# Design review: an antibody Fv against a Micromonospora SH3 domain-containing protein

The site on this SH3 domain-containing protein from Micromonospora posed a mixed chemical problem. Valines and aromatic rings lay alongside acidic and basic side chains, so a binder had to cover nonpolar surface while finding partners for the polar groups it took out of water.

Target sequence: MLSLTAAPAHASWHAANVGGSGVNVRDCYHPTNPPWPGTSCRLQATLAPGTAVHVVCQYVGELVNGDTIWDYIVYPGGEGYAADYYLDTHTTWYRMPWVDECDY

Starting Fv: VH: EVQLEESGPELVRPGTSVKISCKASGYIDPFDWIGWVKQRPGHGFEWIGDINLFFGFTTNNEKFRGKAILTADTSSSTAYMQLSSLTSEDSAVYFCARRLRGTGEYAYWGQGTSVTVSS VL: DIVLTQAAFSNPVTLGASASISCRSSKSLVDSDGSPYFYWYLQKPGQSPQLLIYQVSNRASGAPDRFSGSGSGTDFTLRISRVEAEDVGVYYCAQVYNSTYTFGGGTKLEIK

Predicted structure:
């Protein structure tokens, strides 16, 4: 059990914005999902361009437009996986080293 | 193991406000949310909303707009719910609970805070 | 605006017998890509609720294996095999749709 007296101020996450195409937010915890995040995961929400999100962890998943990175995002109103291609993270095939790998 | 400790019972007058707290101890997953539910005899449970302790984001039940405001203090791992303009309809037990990532179940519950609104 | 309907009481059951608790949704909870977010909670007298079942049929950690959940669409069932005295309490179904959590009215299980 981790002892938590306060959340660290430098917790491994990255502030990003949804790009001009918007982004689908997906639940990939279904029993029949593949062993990686992808477009077959259940659609939870669609976020409009410019929506601010927090990328809290990343995982390698389905290739989307040349980008294999999927971001687990937390935002006002929800959370879920989104294809990194549609966010302004500027790291299209490479995990950000300051952001944890998701426990997938 | 996650434990949630709510503040003690409140006896308050109509038209006032009350703020109750839910302090989390043990491991806090920054992706998990703290939810608030209201329980009155004959009305079952009503979901009020969720708050992310790490970021302060909320998801709110529209039925409680103007009634309940959710806030958090990340440094103390404490969620707060303020109820305003109290009436007898607000007399209830209020539970906080930790909502888990992805599957959304409330896996851990506080002990409940009784709020009694009386003149 | 999904309403979950439960009968307020189950028939009293004999210790060791099976019990079933039903929950009906006002809308079908069919999802094209998986099981609905549907839960069962138990509130024993004087206690906080405890999670028994998540995603229709998955037992929560610590839930006895005599509890099972099933259902689809509008009809969901919690089944308790070999009812024990500690099972007395109120059973609530719950669901999430569009980030909105709703609960059934609760069904009280009594031992005769």
């Amino acid at each position: 059990m981790l002892s938590l007296t306060a959340a660290p101020a430098h917790a491994s996450w990255h502030a990003a914005n949804v790009g001009g195409s918007g982004v689908n937010v997906r639940d990939c915890y279904h029993p029949t999902n593949p062993p990686w995040p992808g477009t077959s995961c259940r659609l939870q929400a669609t976020l409009a361009p410019g929506t601010a999100v927090h990328v809290v962890c990343q995982y390698v998943g389905e290739l989307v437009n040349g980008d294999t990175i999927w971001d687990y995002i937390v935002y006002p109103g929800g959370e879920g996986y989104a294809a990194d291609y549609y966010l302004d993270t500027h790291t299209t095939w490479y995990r950000m080293p300051w952001v944890d790998e998701c426990d997938y | 193991e996650v434990q949630l400790e709510e503040s003690g019972p409140e006896l308050v007058r109509p038209g006032t406000s009350v703020k109750i707290s839910c302090k989390a101890s043990g491991y806090i997953d920054p992706f998990d949310w703290i939810g608030w539910v209201k329980q009155r005899p004959g009305h079952g449970f009503e979901w009020i909303g969720d708050i992310n302790l790490f970021f302060g984001f909320t998801t709110n039940n529209e039925k409680f707009r103007g009634k309940a405001i959710l806030t958090a203090d990340t440094s103390s791992s404490t969620a707060y719910m303020q109820l305003s303009s109290l009436t007898s309809e607000d007399s209830a037990v209020y539970f906080c609970a930790r909502r888990l990532r992805g599957t959304g179940e409330y896996a851990y519950w506080g002990q409940g805070t009784s709020v009694t609104v009386s003149s | 605006d999904i309403v979950l309907t439960q009968a307020a009481f189950s028939n009293p059951v004999t210790l060791g017998a099976s019990a079933s608790i039903s929950c009906r949704s006002s809308k079908s909870l069919v999802d094209s890509d998986g099981s609905p977010y549907f839960y069962w909670y138990l509130q024993k007298p004087g206690q906080s609720p405890q999670l028994l079942i998540y995603q229709v049929s998955n037992r929560a950690s610590g839930a006895p294996d005599r509890f099972s959940g099933s259902g689809s669409g509008t009809d969901f069932t919690l089944r308790i095999s070999r009812v024990e005295a500690e099972d007395v309490g109120v059973y609530y179904c719950a669901q999430v749709y569009n980030s909105t959590y709703t609960f059934g009215g609760g069904t009280k299980l009594e031992i005769k």

Numbering runs sequentially along each chain, without an antibody scheme. All structures and binding effects were computed, and experiments might tell a different story.

In the starting model, heavy-chain F31, F54, F55 and F57 covered a patch that included target W13, H54, V56 and V74. Heavy-chain W33 and the backbone of heavy-chain G102 hydrogen-bonded to target E79, while light-chain D31 and D33 formed salt bridges with target R42. Each variant was made from the running best, initially this design.

## The heavy-chain loops around target E79 and V74

Variant 1 combined heavy-chain W33Y and R101E with light-chain S99T and was predicted to bind far worse. The tryptophan had hydrogen-bonded to target E79 and the arginine to target Y29, while the serine had only grazed target G77. No reliable pose emerged, though reversing a charge near acidic target residues was a plausible cost.

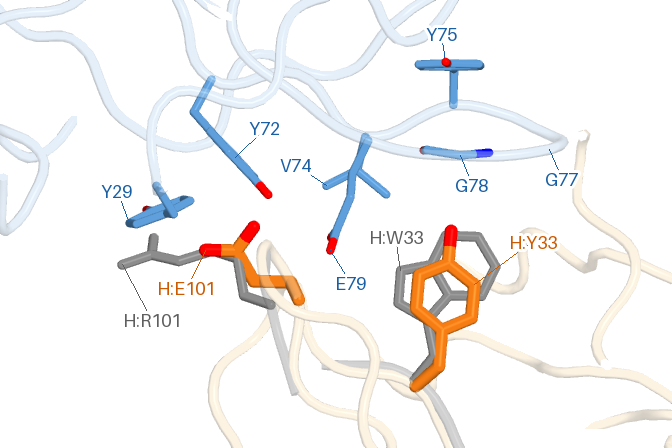
Heavy-chain R101E and W33Y are laid onto the earlier pose near target Y29, Y72 and E79, with old side chains gray, new ones orange and target residues blue. Dashes in these pictures mark polar contacts in a single prediction; the discussion ignores those that don't recur across predictions.

Heavy-chain Y27L, F31Y, F57N and R101Y, in variant 2, were predicted to diminish binding greatly. Heavy-chain F57 had rested against target H54, V74, Y75 and P76, a surface that a small polar asparagine would probably cover poorly. Heavy-chain F31 and R101 had also touched the target, and the new pose was too uncertain to apportion the loss.

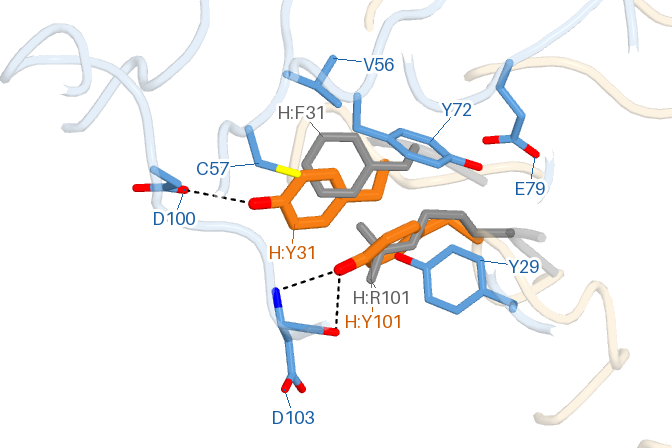
Heavy-chain R101Y and F31Y appear with target Y29, V56, C57 and Y72.

With heavy-chain F57N and G102D and light-chain D33G, variant 3 was predicted to bind much worse. It could not be placed with confidence. It gave up the ring over target V74 and an aspartate paired with target R42, and it put an acid where the glycine backbone had met target E79, possibly causing repulsion.

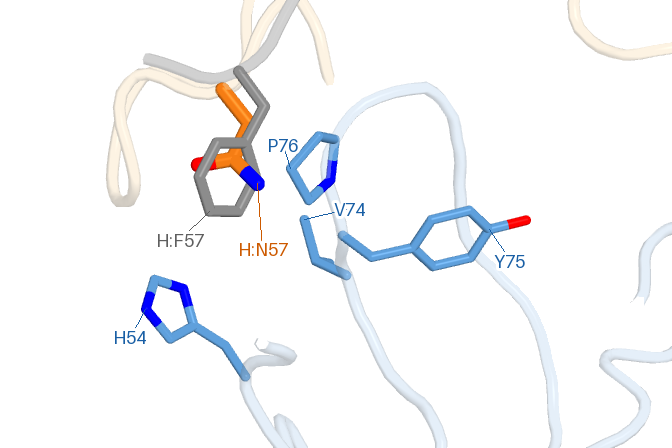
Heavy-chain F57N is shown beside target H54, V74, Y75 and P76.

Variant 4 carried heavy-chain F54W, T59S and T103L, which left predicted binding about the same. The tryptophan only brushed target W13, where the phenylalanine had packed, while the serine settled against target G77 and the leucine stayed marginal. Larger side chains had bought no firmer contact, and the starting design remained the running best.

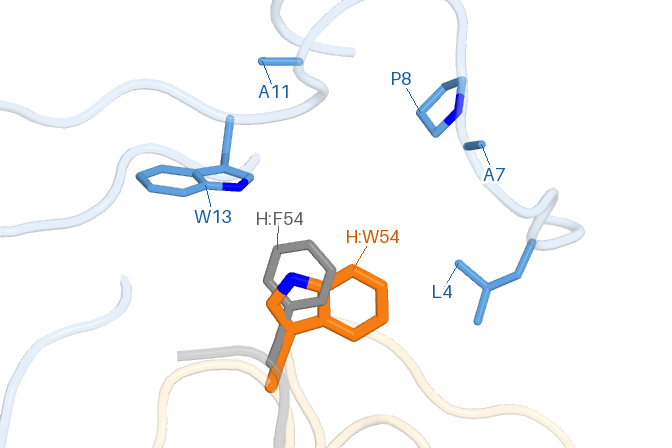
Heavy-chain F54W is drawn with target L4, A7, P8, A11 and W13.

For variant 5, heavy-chain W33Y with light-chain D33G and G34L, the prediction was far worse binding. The changes removed the tryptophan at target E79 and an aspartate at target R42; light-chain G34 had made no lasting contact. Tyrosine holds its hydrogen-bond donor in a different place from tryptophan, which may have mattered, but there was no trustworthy pose to check.

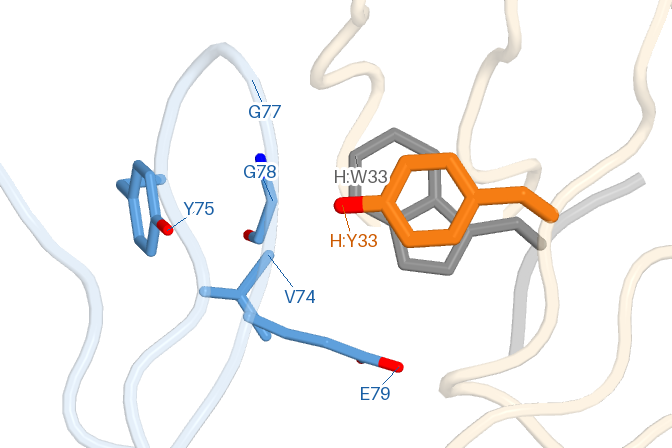
Heavy-chain W33Y appears near target V74, G78 and E79.

Variant 6 brought together heavy-chain F31G, F55L and T103L and light-chain S35L, and was predicted to bind much worse. The phenylalanines had between them covered target W13, H54, V56, C57 and V74, whereas the other replaced residues were peripheral. Lost aromatic surface was the likeliest explanation, although the variant's placement was unresolved.

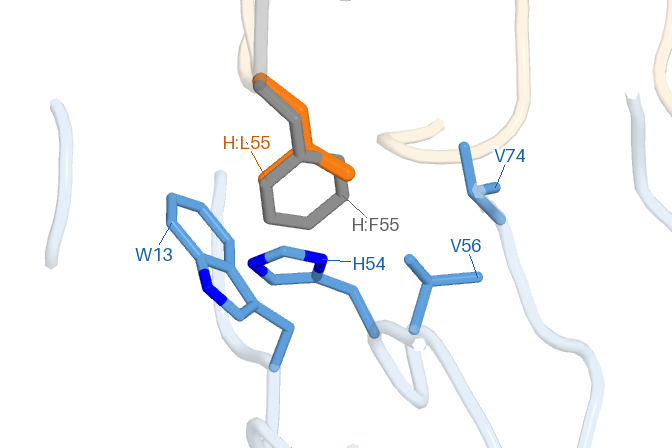
Heavy-chain F55L is shown with target W13, H54, V56 and V74.

In variant 7, heavy-chain F57W, R101A and G102V were predicted to diminish binding sharply. Alanine lacked the arginine's reach toward target Y29 and Y72, and valine may have strained the backbone that had bonded to target E79. Without a dependable pose, the fit of the larger ring could not be judged.

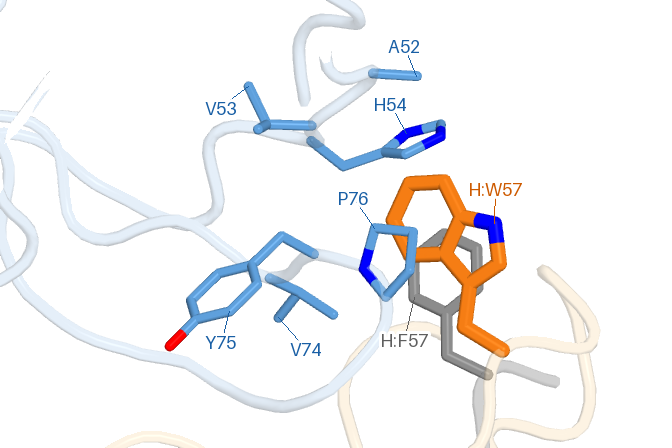
Heavy-chain F57W is drawn beside target H54, V74, Y75 and P76.

Variant 8, with heavy-chain I28L and G102I and light-chain S99T, was predicted to bind worse. Its pose was also uncertain. Of the replaced residues, only the glycine had made a firm contact, its backbone bond to target E79, which suggested that this part of CDR-H3 had little tolerance for a branched side chain.

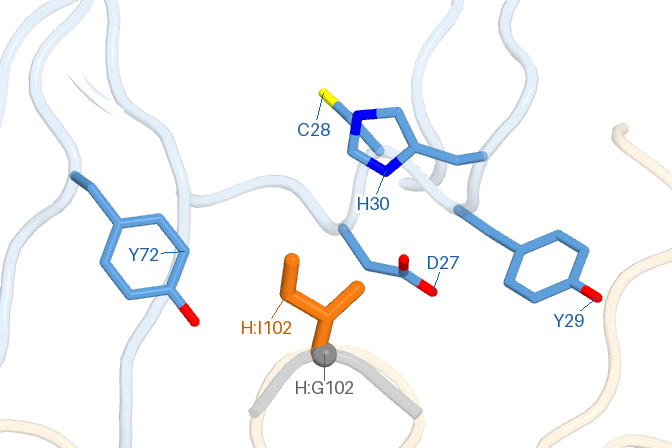
Heavy-chain G102I appears with target D27, Y29, H30 and Y72.

## CDR-H2 and the surface from target H54 to Q44

Heavy-chain N52F, F57Y and G104Y made up variant 9, which was predicted to bind better and became the running best. Heavy-chain F52 packed against target V56 and V74, where asparagine had scarcely reached. Heavy-chain Y57 kept the old ring's contacts and added a hydrogen bond to target H54. Heavy-chain Y104, replacing a glycine with no steady contact, lay against target Y29 and bonded to target Q44.

The pose also shifted: heavy-chain W33 gained a hydrogen bond to target Y72, and light-chain D31 lost its salt bridge to target R42. Filling unused space with rings probably helped, but no single change could be credited.

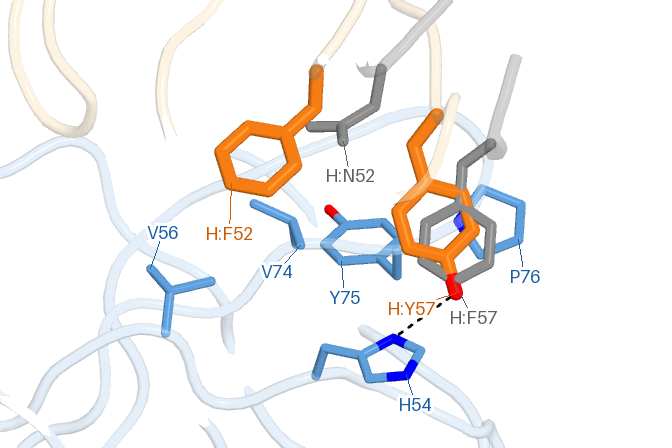
Heavy-chain F57Y and N52F are shown with target H54, V56 and V74.

Variant 10 introduced heavy-chain F52Y and Y57R and light-chain D33G, and was predicted to bind far worse. No convincing pose was found. A hydroxyl facing target V56 and V74, and a charge in place of the neighbouring ring, may both have suited this largely nonpolar patch poorly. Light-chain D33 had by then been touching the target only lightly.

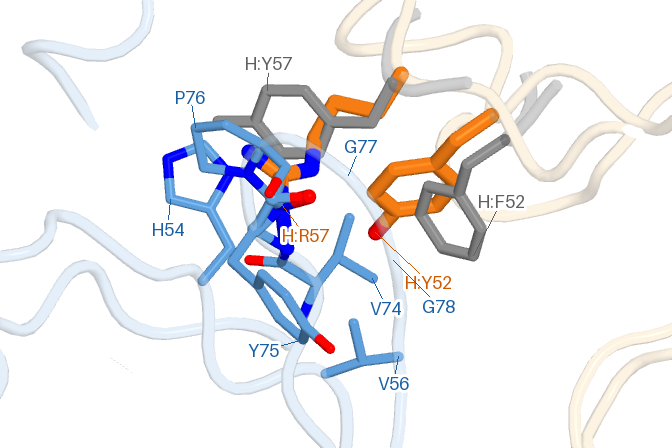
Heavy-chain Y57R and F52Y appear near target H54, V56, V74 and P76.

Together, heavy-chain D32N and Y57F and light-chain S99R were predicted to boost binding, making variant 11 the running best. Where the serine had bonded to target Q44, the arginine lay along target Q44, G78 and E79 and formed a salt bridge with that glutamate. This may have outweighed losing the tyrosine's bond to target H54, since phenylalanine preserved the packing. Heavy-chain position 32 made no stable contact before or after.

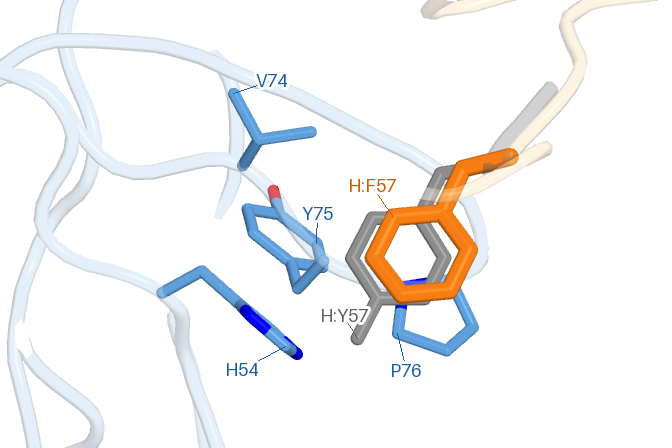
Heavy-chain Y57F is drawn with target H54, V74, Y75 and P76.

## CDR-H3 and the light chain around target D27, Y29 and R42

Variant 12 contained heavy-chain F57W and Y104H and light-chain Q55M, and was predicted to bind worse. Tryptophan covered the same residues as phenylalanine, but histidine lost the tyrosine's hydrogen bonds to target D27 and Q44 and its packing against target Y29. Methionine could not replace the glutamine's bond to the backbone of target Y29. These losses seemed to outweigh new hydrogen bonds elsewhere in CDR-H3.

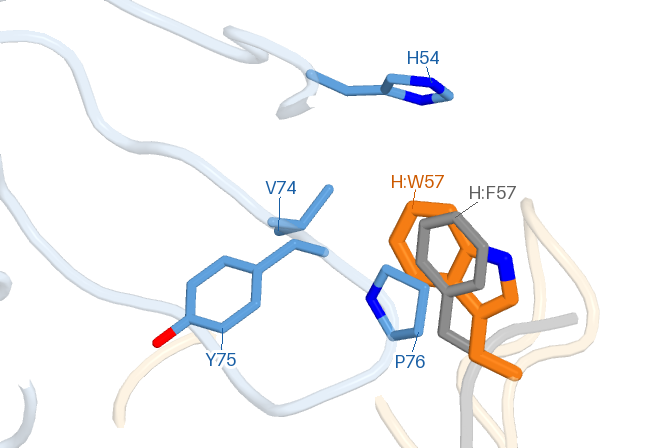
Heavy-chain F57W is shown against target H54, V74, Y75 and P76.

Much worse binding was predicted for variant 13, which carried heavy-chain F52N and Y104T and light-chain D33G and R99T. Each replacement was smaller, and the pose shifted. The heavy-chain positions lost their hold on target V56, D27 and Y29, while the light-chain positions gave up a hydrogen bond to target H30 and the salt bridge to target E79. The damage was probably spread across the interface.

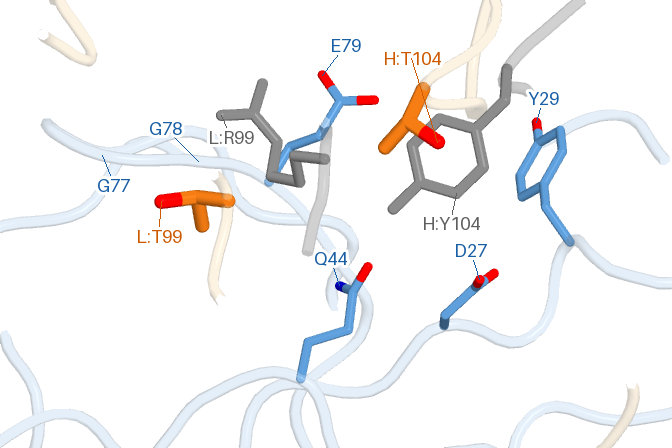
Light-chain R99T and heavy-chain Y104T appear with target D27, Y29, Q44 and E79.

Heavy-chain F57T, R99I and Y104F, joined by light-chain R99K in variant 14, were predicted to diminish binding. The Fv adopted a different pose. Both arginines had formed salt bridges with target E79, and neither replacement kept a steady contact, even though lysine retained the charge. Threonine left the patch around target V74, and phenylalanine lacked the hydroxyl that had probably supplied the bonds to target D27 and Q44.

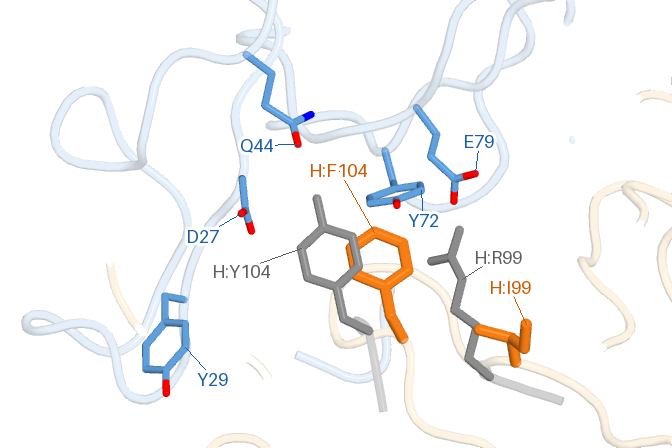
Heavy-chain Y104F and R99I are drawn with target D27, Q44, Y72 and E79.

Variant 15 paired heavy-chain F54I and G102E with light-chain Y37F and was predicted to bind far worse. Light-chain Y37 had bonded to the backbone of target D27 and Y29 and packed against target H30 and R42, whereas phenylalanine merely skimmed that region. Isoleucine lost the contact with target W13. The glutamate reached target Y81, but its charge may have been unwelcome near target E79.

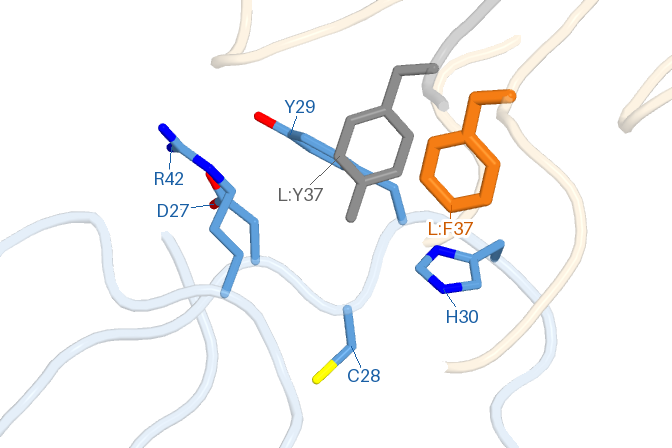
Light-chain Y37F is shown beside target D27, Y29, H30 and R42.

In variant 16, heavy-chain F57Y and light-chain D33N, N98D and R99W were predicted to boost binding, and all were carried forward. The tyrosine restored the hydrogen bond to target H54, and nearby heavy-chain T58 gained a backbone bond with target G77. Tryptophan traded the arginine's salt bridge for packing against target D27, R42 and Q44, suggesting that a charge was not essential there. Light-chain N33 lost the aspartate's bond to target H30, and light-chain position 98 stayed out of steady contact, so the contacts offered no benefit for either change.

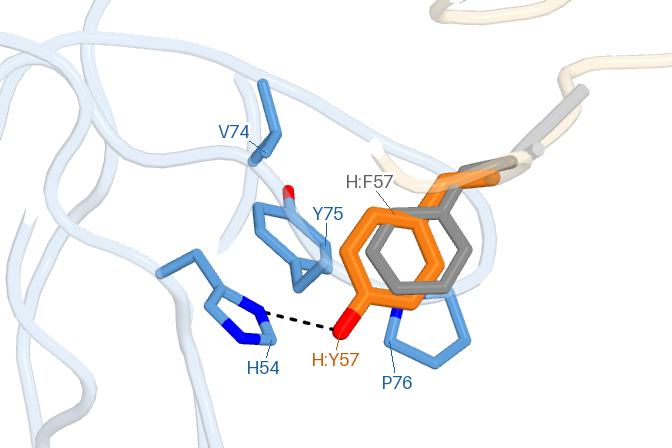
Heavy-chain F57Y appears with target H54, V74, Y75 and P76.

## The whole interface

Variant 16 was the best design overall, with a confidently modelled interface, and was predicted to bind far better than the start. It retained heavy-chain D32N, N52F, F57Y and G104Y and light-chain D33N, N98D and S99W.

Final Fv: VH: EVQLEESGPELVRPGTSVKISCKASGYIDPFNWIGWVKQRPGHGFEWIGDIFLFFGYTTNNEKFRGKAILTADTSSSTAYMQLSSLTSEDSAVYFCARRLRGTYEYAYWGQGTSVTVSS VL: DIVLTQAAFSNPVTLGASASISCRSSKSLVDSNGSPYFYWYLQKPGQSPQLLIYQVSNRASGAPDRFSGSGSGTDFTLRISRVEAEDVGVYYCAQVYDWTYTFGGGTKLEIK

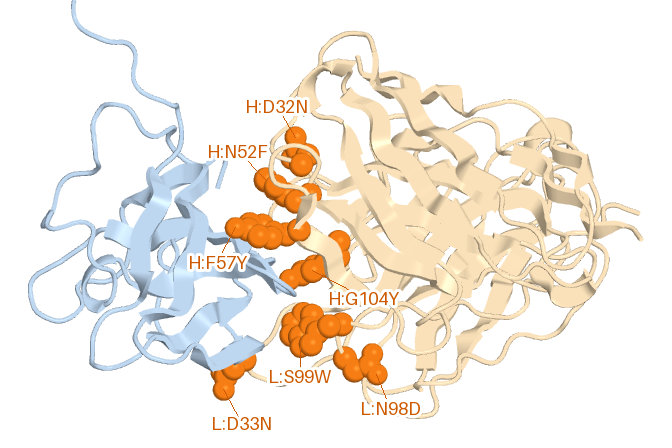
The whole final complex is shown with the target pale blue, the binder pale orange and side chains that differ from the start as orange spheres.

Every variant carried several changes, so preferences at single positions remained inferences. The predictions favored aromatic cover of target W13, H54, V56 and V74, with phenylalanines at heavy-chain 31, 52, 54 and 55 and tyrosine or phenylalanine at heavy-chain 57. Around target E79, they favored hydrogen-bond donors and a countercharge, supplied by heavy-chain W33, R99 and the G102 backbone, with heavy-chain R101 against target Y72. Around target D27, Y29, R42 and Q44, they favored large side chains with both polar groups and packing surface: tyrosines at heavy-chain 104 and light-chain 37, and tryptophan or arginine at light-chain 99.

The predictions went against variants that replaced the interface rings with small or charged residues, stripped the hydroxyl from heavy-chain Y104 or light-chain Y37, put glycine at light-chain 33, or gave heavy-chain 102 an acidic or branched side chain.